A Nanobody Against a Winged Helix Domain: Learning an Interface One Trial at a Time

The target is the ArnR1-like winged helix-turn-helix domain-containing protein from Candidatus Bathyarchaeota archaeon; winged helix domains are a common DNA-binding fold. The chain modelled here may be one domain of the full protein.

Target sequence: MVPKKMKRRSKLEIYLDILEAVSKTGKLTHIGNMANLSWKDAVKHLEFLKNKGFVETVKTGNGREEYKLTQKGYEALETLQKITDALAPKLTY

The binder is a nanobody, a single antibody domain that usually grips its target through three loops, CDR1, CDR2 and CDR3, held on a conserved framework.

Starting design: QVQLQESGGGLVQAGGSLRLSCAVSGIAVSRANNYWYRQAPGKQRELVAIISPTGRIYYADSAKGRFTISRDNTKNTVYLQMDNLKPEDTAVYYCNAYAERRFYWGQGTQVTVSS

Predicted complex (target, then binder):
């Protein structure tokens, strides 16, 4: 059995992963799984992002609460991804 | 290689309708966030609408009630139906896709709405 390697992400990396997840799904459990976060940490970071205006909550047709990116949230995701692409090693064909 | 190609732009009278198409190759539209943006002369690029891989949709306030984003997974194409067009909708419209942590852009299609 290979020991599990602990790797700590910066808060900015965590928020990028969360914004990307919310762009794809609104369900808390899916967001947490995609961003590799416990449900507690996912809720904490999502509430922070909501308070900053990057995400919002909406009710679905069945009354469940889901997360969505605001326009500010999509702009932040695009900006962070452009910077990440610019700093990534070149792809070789 | 991923490629996006917009079509369906043109000149239309105010109150009219247009349907823009974004043909995508190299990725499945069902696995991407697909966006429509627009840029009018002298203005910054503006987000219009998004459809997510799971079918979640976002509209900017300027588009709500008049524009409809959709996709056809069998044709691998994303659409923007624009109804009740106004002169202020005049812009170059761009589709893009976000997949596998990368953005892919089309070249744009001109929409001109005359009064």
């Amino acid at each position: 059995m290979v020991p599990k390697k602990m790797k700590r992400r910066s808060k900015l990396e965590i928020y990028l992963d969360i914004l990307e997840a919310v762009s794809k799904t609104g369900k808390l459990t899916h967001i947490g799984n995609m961003a590799n976060l416990s449900w507690k940490d996912a809720v904490k970071h999502l509430e922070f992002l909501k308070n900053k205006g990057f995400v919002e909550t909406v009710k679905t047709g069945n009354g469940r609460e889901e997360y969505k990116l605001t326009q500010k949230g999509y702009e932040a995701l695009e900006t962070l991804q452009k910077i990440t692409d610019a700093l990534a090693p070149k792809l070789t064909y | 290689q991923v490629q996006l190609q917009e079509s369906g732009g043109g000149l239309v009278q105010a109150g009219g309708s247009l349907r823009l198409s974004c043909a995508v190759s190299g990725i499945a539209v069902s696995r991407a966030n697909n966006y429509w943006y627009r840029q009018a002369p002298g203005k910054q690029r503006e987000l219009v609408a998004i459809i997510s891989p799971t079918g979640r949709i976002y509209y900017a306030d300027s588009a709500k009630g008049r524009f409809t984003i959709s996709r056809d997974n069998t044709k691998n194409t994303v659409y923007l139906q624009m109804d009740n067009l106004k002169p202020e909708d005049t812009a170059v419209y761009y589709c893009n896709a976000y997949a596998e942590r990368r953005f892919y852009w089309g070249q744009g299609t001109q929409v001109t709405v005359s009064s």

Residues in both chains are numbered in order along the sequence shown, not by an antibody scheme. Everything below, structures and outcomes alike, is computed by a structure prediction model; none of it has been tested in the laboratory. The model does not settle on one way for the starting design to sit on the target, so its contacts cannot be described reliably. It is the first current lead, and each trial changes the lead of the moment.

Trial 1 is Arg31Glu + Asn33Thr, both in CDR1. The modelled interaction gets stronger, and the pair is carried forward. The contacts do not explain why: neither Glu31 nor Thr33 keeps a lasting contact with the target. What changes is that the binder now has a describable position, with CDR2 and CDR3 both touching the target. The two mutations arrive together, so neither can be credited alone.

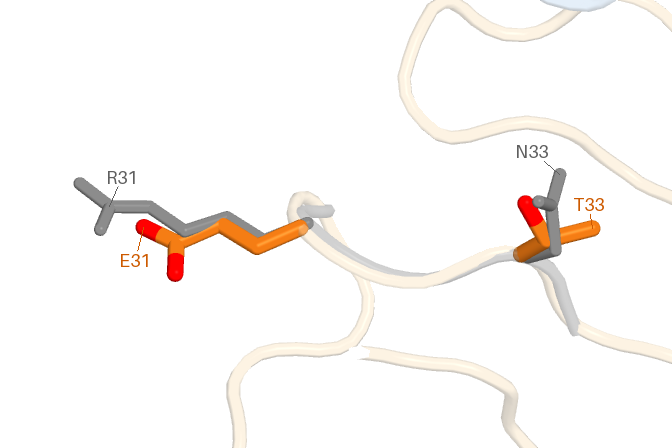
Arg31Glu and Asn33Thr, with old side chains in gray, new ones in orange and target residues in blue wherever they are near enough to draw, which none is here. The close-ups each come from a single predicted structure, whose polar contacts are dashed; some don't hold up in repeat predictions, and the text doesn't count them.

Trial 2 is Arg56Ser + Phe103Asp, one mutation in CDR2 and one in CDR3. The modelled interaction gets much weaker, and the current lead stays. In the lead, the Arg56 side chain hydrogen bonds to the backbone of target Val22, Thr25 and Tyr67 and lies against Lys24 and Thr25. Phe103 rests on target Gln81, Lys82 and Asp85, and its backbone hydrogen bonds to Asp85. The variant has no reliable placement. Asp103 would probably bring a negative charge close to the target's own Asp85, but the pair does not show which mutation does the harm.

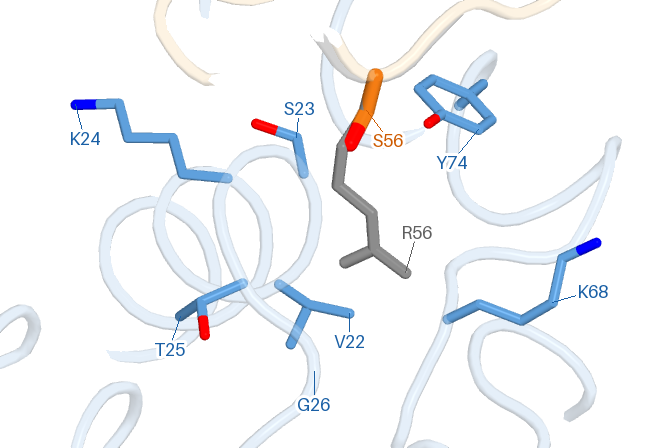
Arg56Ser, near target residues Val22, Ser23, Lys24, Thr25 and Tyr74.

Trial 3 is Tyr98His + Arg102Lys, both in CDR3. This makes the modelled interaction much weaker, so the lead is unchanged. Tyr98 hydrogen bonds to target Glu20 and packs against Gln81, while Arg102 forms a salt bridge with Asp85. With both replaced, the model loses its confidence in where the binder sits. Lysine keeps the positive charge, so charge alone may not be all that this loop needs, though the pair leaves open which change matters.

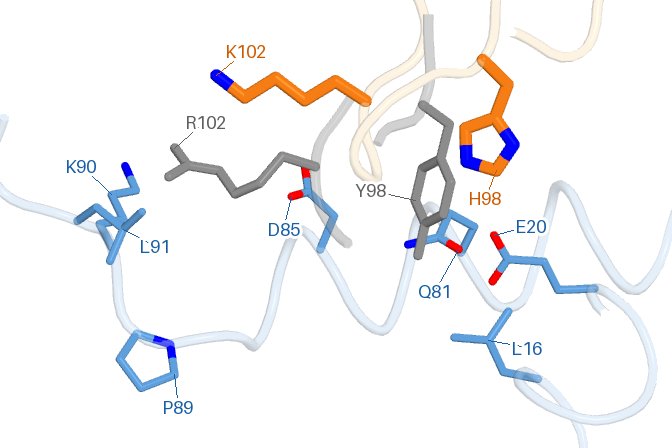
Tyr98His and Arg102Lys, near target residues Leu16, Glu20, Gln81, Asp85 and Pro89.

Trial 4 is Arg56Pro, a single mutation in CDR2. The modelled interaction gets weaker, though not drastically, and the lead stays. Arg56 had been reaching the target backbone at Val22, Thr25 and Tyr67. Proline's short, nonpolar side chain cannot make those hydrogen bonds, which probably contributes to the loss. The pose is too uncertain to say what Pro56 does instead.

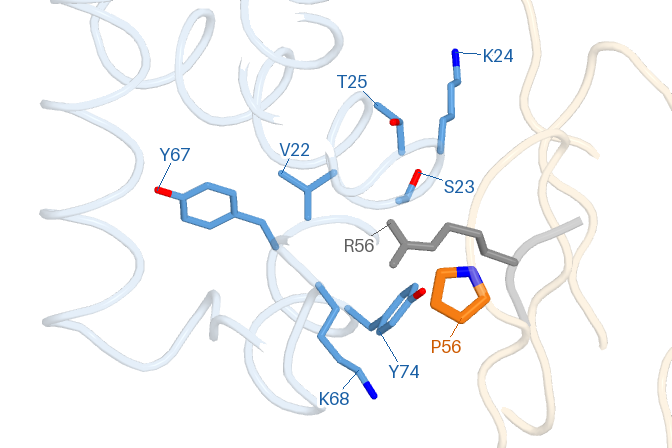
Arg56Pro, near target residues Val22, Ser23, Lys24, Thr25 and Tyr67.

Trial 5 is Arg102Asn in CDR3. On its own, this mutation leaves the modelled interaction much weaker, and it is not kept. Arg102 carries the salt bridge to target Asp85. Asparagine is polar but uncharged, so it cannot replace that bridge, a likely reason for the large drop. The binder's position becomes unclear as well.

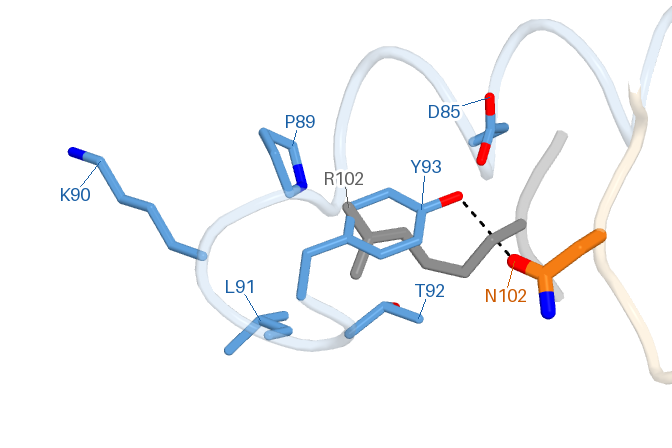
Arg102Asn, near target residues Asp85, Pro89, Lys90 and Leu91.

Trial 6 is Arg101Phe + Arg102Lys, neighbors in CDR3. The modelled interaction gets much weaker, and the current lead stands. Arg101 makes a salt bridge with target Asp17, just as Arg102 does with Asp85. Phenylalanine has no charge to offer Asp17, which may account for part of the loss. The share due to Lys102 cannot be separated, and the variant has no dependable pose to examine.

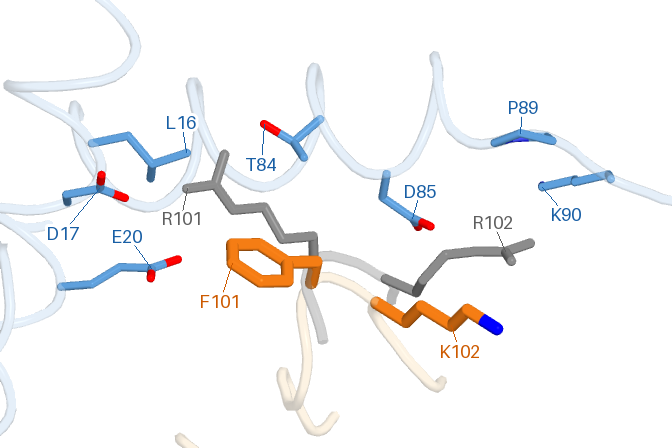
Arg101Phe and Arg102Lys, near target residues Asp17, Glu20, Thr84 and Asp85.

Trial 7 is Tyr58Val + Arg102Ser, in CDR2 and CDR3. Again the modelled interaction gets much weaker, and the pair is dropped. Tyr58 lies against target Gln71 and Tyr74, and valine offers a smaller surface with no aromatic ring. Ser102 also lacks the charge that Arg102 brings to Asp85. Since Arg102Asn alone was costly, the loss of Arg102 could explain much of this result, and the effect of Val58 remains unknown.

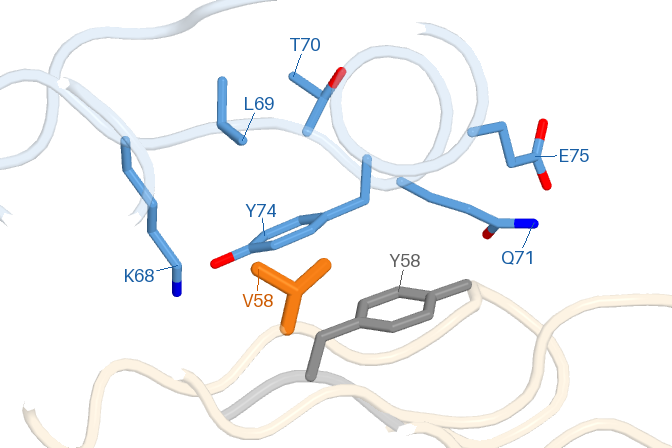
Tyr58Val, near target residues Gln71, Tyr74 and Glu75.

Trial 8 is Thr54Asn + Arg56Gly, both in CDR2. The modelled interaction gets much stronger, and both mutations enter the lead. Thr54 had hydrogen bonded to the backbone of target Lys24 and packed on that residue. The Asn54 side chain now bonds to the backbone of Val22 and Ser23, its own backbone pairs with that of Ser23, and it packs on Ser23 and Lys24. Arg56's contacts are gone, and Gly56 only grazes Tyr74. Elsewhere, Leu47 gains packing on Glu78 and Ser52 gains a hydrogen bond and packing with Tyr74, while Tyr37 loses its packing on Lys82. Asparagine's polar amide probably suits the exposed backbone here, but the two mutations have not been separated.

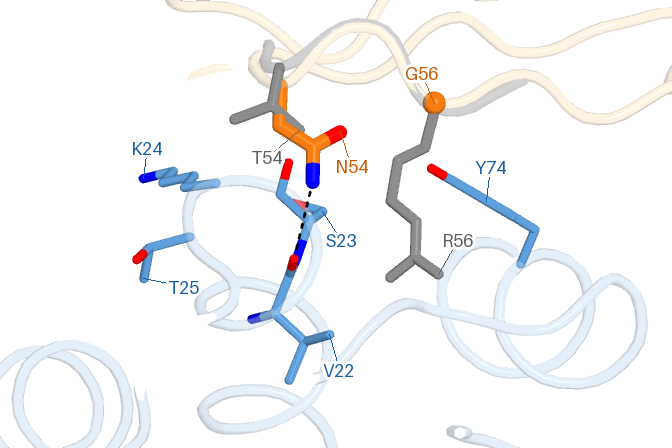
Thr54Asn and Arg56Gly, near target residues Val22, Ser23, Lys24, Thr25 and Tyr74.

Trial 9 is Phe103Gly in CDR3. The modelled interaction gets stronger, and this single mutation becomes part of the lead. Phe103 had packed on target Gln81, Lys82 and Asp85. Gly103 gives up that packing but hydrogen bonds to Asp85 through its backbone. Tyr98 loses its hydrogen bond to Glu20 at the same time. A likely reading is that a large nonpolar ring is a poor match for these polar and charged neighbors.

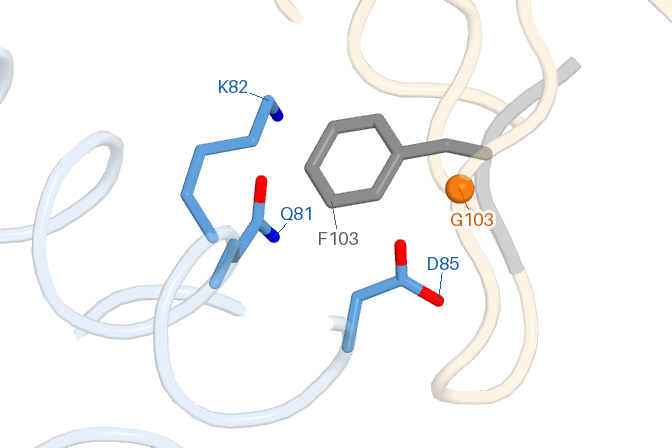
Phe103Gly, near target residues Gln81, Lys82 and Asp85.

Trial 10 is Ile50Gly + Ile57Leu + Tyr58Glu, all in CDR2. The modelled interaction gets much weaker, and the lead does not change. In the lead, Ile50 packs on target Tyr74, Ile57 makes only slight contact with Gln71 and Tyr74, and Tyr58 packs on Gln71, Tyr74 and Glu75 while hydrogen bonding to Glu75. Glu58 would probably set a negative charge near Glu75. With three changes at once and no trustworthy pose, the blame cannot be divided.

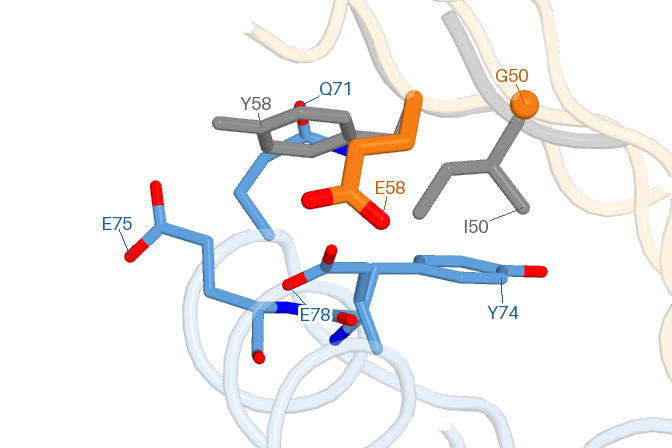
Ile50Gly and Tyr58Glu, near target residues Gln71, Tyr74, Glu75 and Glu78.

Trial 11 is Tyr35Phe + Ile57Arg, in CDR1 and CDR2. The modelled interaction gets weaker, and the lead is kept. Tyr35 packs on target Glu78 and Lys82 and hydrogen bonds to Gln81. Phe35 still packs, on Glu78 and Gln81, but it lacks the hydroxyl group needed for that bond, a plausible part of the loss. Arg57 just brushes Tyr74. Some contacts are gained: Tyr37 hydrogen bonds to Gln81, Asn96 packs on Gln81, and Tyr98 regains its bond to Glu20. Gly103, however, loses its backbone bond to Asp85.

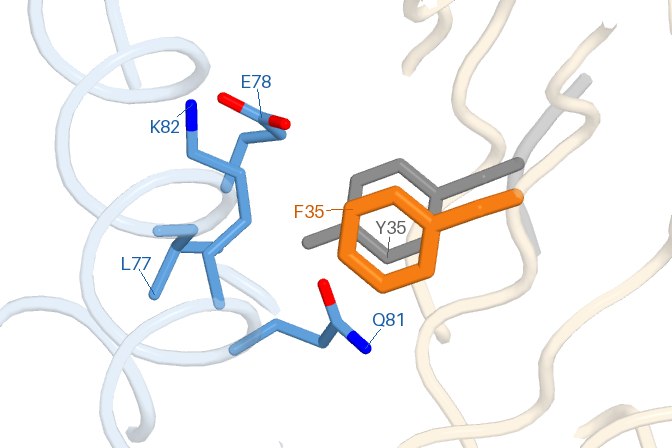
Tyr35Phe, near target residues Leu77, Glu78, Gln81 and Lys82.

Trial 12 is Ser52Ala + Ile57Thr + Arg101Lys, two mutations in CDR2 and one in CDR3. The modelled interaction gets stronger, and all three are carried forward. Ala52 keeps the packing on target Ser23 and Tyr74 but gives up the hydrogen bond to Tyr74. Thr57 has the same slight contacts as Ile57. Lys101 keeps the salt bridge with Asp17, adds one with Glu20 and packs on Thr84, while Arg102 gains a hydrogen bond to the backbone of Pro89. The extra charge pairing is a likely help, but the trial does not isolate Lys101.

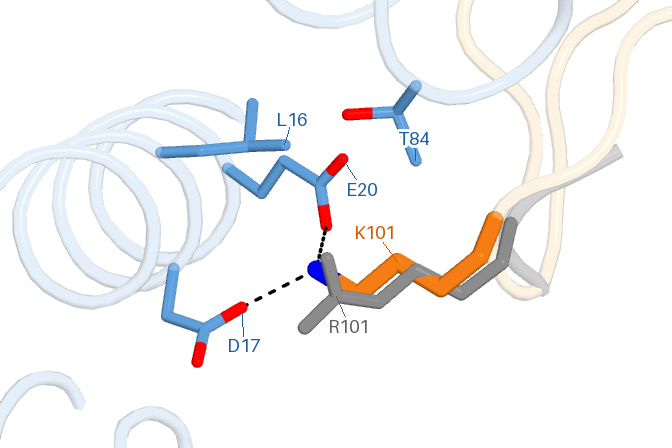
Arg101Lys, near target residues Leu16, Asp17, Glu20 and Thr84.

Trial 13 is Ile50Tyr + Tyr98Gly + Gly103Ala, spread over CDR2 and CDR3. The modelled interaction gets much weaker, and none of the three is kept. Ile50 packs on target Tyr74, Tyr98 on Gln81, and Gly103 bonds to Asp85 through its backbone. Gly98 has no side chain with which to cover Gln81, which may matter, but the changes are entangled and the new position is uncertain.

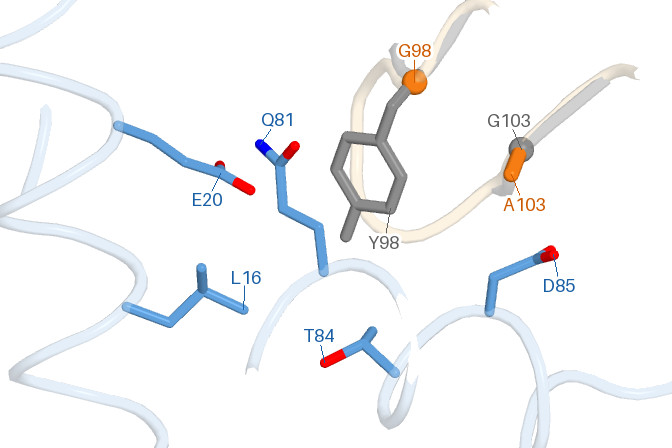
Tyr98Gly and Gly103Ala, near target residues Leu16, Glu20, Gln81, Thr84 and Asp85.

Trial 14 is Asn54Gly + Gly56Arg in CDR2. The modelled interaction gets weaker, and the lead stays as it is. Gly54 keeps the backbone pairing with target Ser23 but loses the side-chain hydrogen bonds to the backbone of Val22 and Ser23, along with the packing on Ser23 and Lys24. Having no side chain, glycine cannot make those contacts, which probably costs something. Arg56 packs on Lys68, and Thr33 gains a hydrogen bond to Gln81. The two effects remain joined.

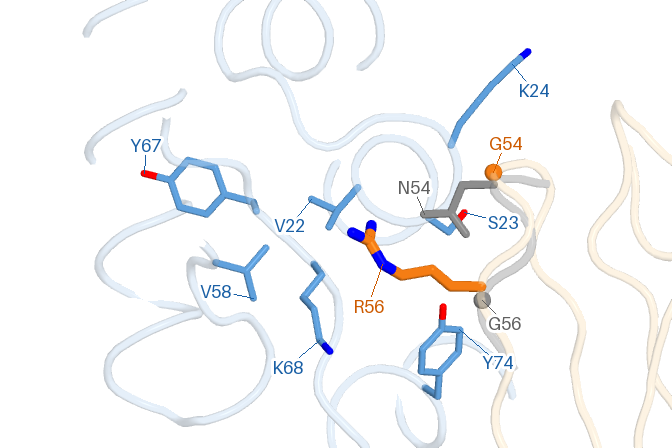
Asn54Gly and Gly56Arg, near target residues Val22, Ser23, Lys24, Lys68 and Tyr74.

Trial 15 is Tyr59Asp, at the end of CDR2. The modelled interaction is about the same, and the lead is retained. Tyr59 touches target Gln71 only lightly, and so does Asp59. Such a marginal contact probably leaves little to gain or lose, even with a large change in size and charge.

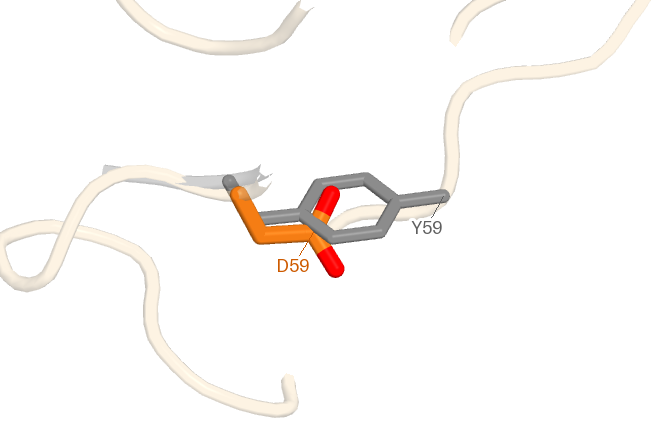
Tyr59Asp, with no target residue close enough to be drawn.

Trial 16 is Ala52Arg in CDR2. The modelled interaction gets much weaker, and the mutation is not kept. Ala52 packs on target Ser23 and Tyr74. Arginine is far larger and charged, so it probably does not fit where a small side chain lies close to the target. The model cannot place this variant with confidence.

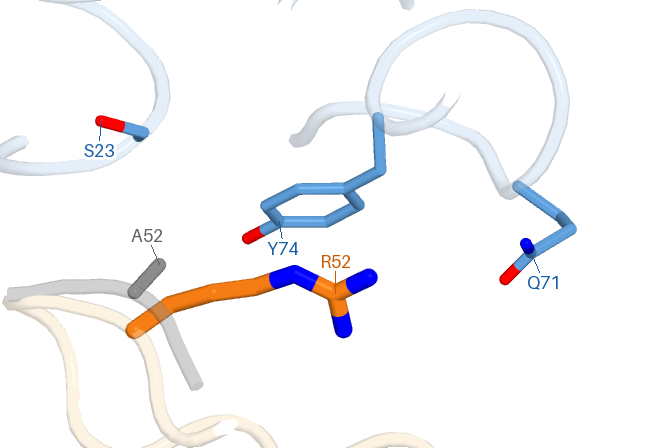
Ala52Arg, near target residues Ser23, Gln71 and Tyr74.

Trial 17 is Tyr98Asn in CDR3. The modelled interaction gets much weaker, and the lead holds. Tyr98 packs on target Gln81. Asparagine is smaller and has no aromatic ring, so it probably cannot cover the same surface. As this is a single mutation, the loss belongs to position 98, although the variant's own pose is unclear.

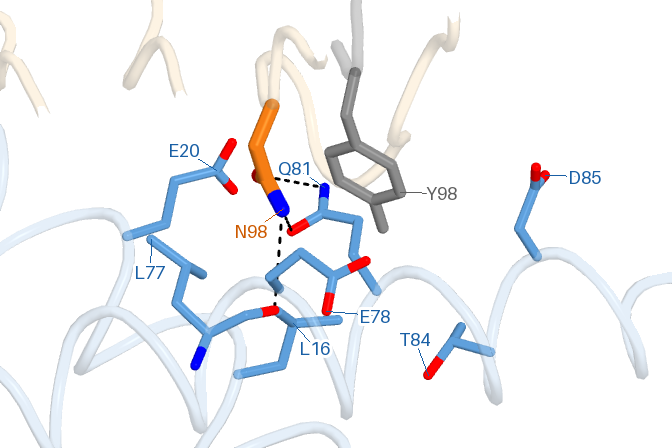
Tyr98Asn, near target residues Leu16, Glu20, Glu78, Gln81 and Asp85.

Trial 18 is Thr57Met in CDR2. The modelled interaction stays about the same, so the lead is not replaced. Thr57 lightly touches target Gln71 and Tyr74, and Met57 lightly touches only Tyr74. With contact this slight, the longer nonpolar side chain appears to make little difference.

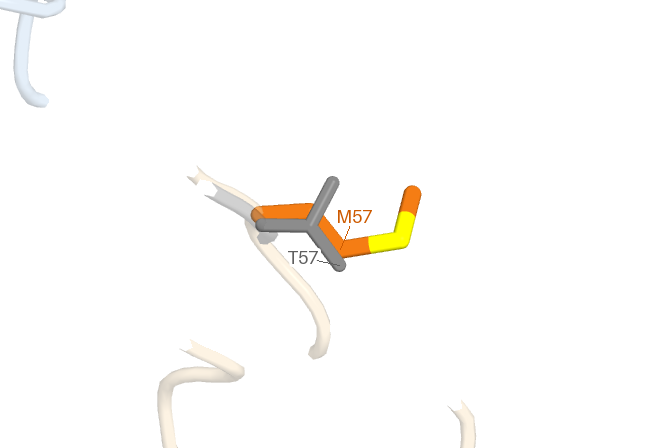
Thr57Met, with no target residue close enough to be drawn.

The overall best is the lead set in trial 12, and its modelled interaction is much stronger than that of the starting design.

Final design: QVQLQESGGGLVQAGGSLRLSCAVSGIAVSEATNYWYRQAPGKQRELVAIIAPNGGTYYADSAKGRFTISRDNTKNTVYLQMDNLKPEDTAVYYCNAYAEKRGYWGQGTQVTVSS

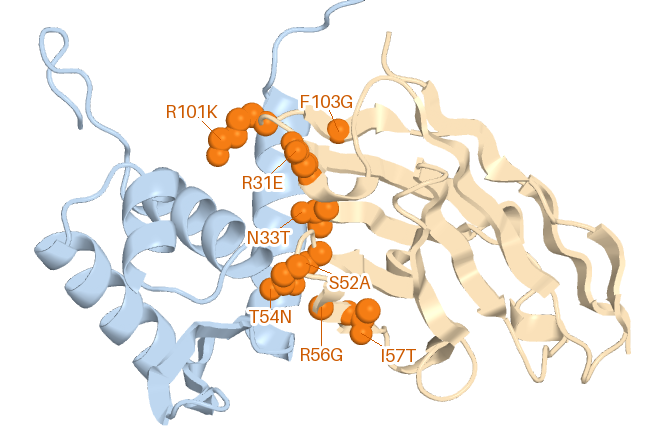
The whole final complex, with the target in pale blue, the binder in pale orange and the side chains that differ from the start as orange spheres.

What this target wants, according to the predictions, is a binder that covers a largely helical surface rich in acidic and polar residues. CDR2 supplies one side of the grip. The predictions favor a small residue at position 52, against target Ser23 and Tyr74: alanine serves, and arginine alone is very costly. They favor asparagine at 54, bonding to the backbone of Val22 and Ser23, with glycine at 56, though these two were only tested together. Ile50, on Tyr74, and Tyr58, on Gln71, Tyr74 and Glu75, look worth keeping, but every change there came with others. Positions 57 and 59 barely meet the target, and the single changes tried there, Thr57Met and Tyr59Asp, made little difference.

CDR3 supplies the other side. The clearest need is a tyrosine at 98, over Gln81, since asparagine alone weakens the prediction greatly. Arginine at 102 is also favored: asparagine alone was very costly in an earlier lead, where Arg102 paired with Asp85. In the final design it instead bonds to the backbone of Pro89 and packs on Ala88 and Leu91. A basic residue at 101 suits Asp17 and Glu20, with lysine present in the best design, though its benefit was not isolated. At 103, glycine is favored over phenylalanine, and its backbone meets Asp85.

Tyr35, which packs on Glu78 and bonds to Gln81, is best left in place, with the caution that its one replacement was paired. Tyr37 and Leu47 in the framework also touch Glu78 but were never varied. The things to avoid are bulk or charge at 52, the loss of the ring at 98, and the loss of positive charge at 102. New acidic residues facing the target's own acidic patch are a reasonable further caution, supported here only by combined mutations.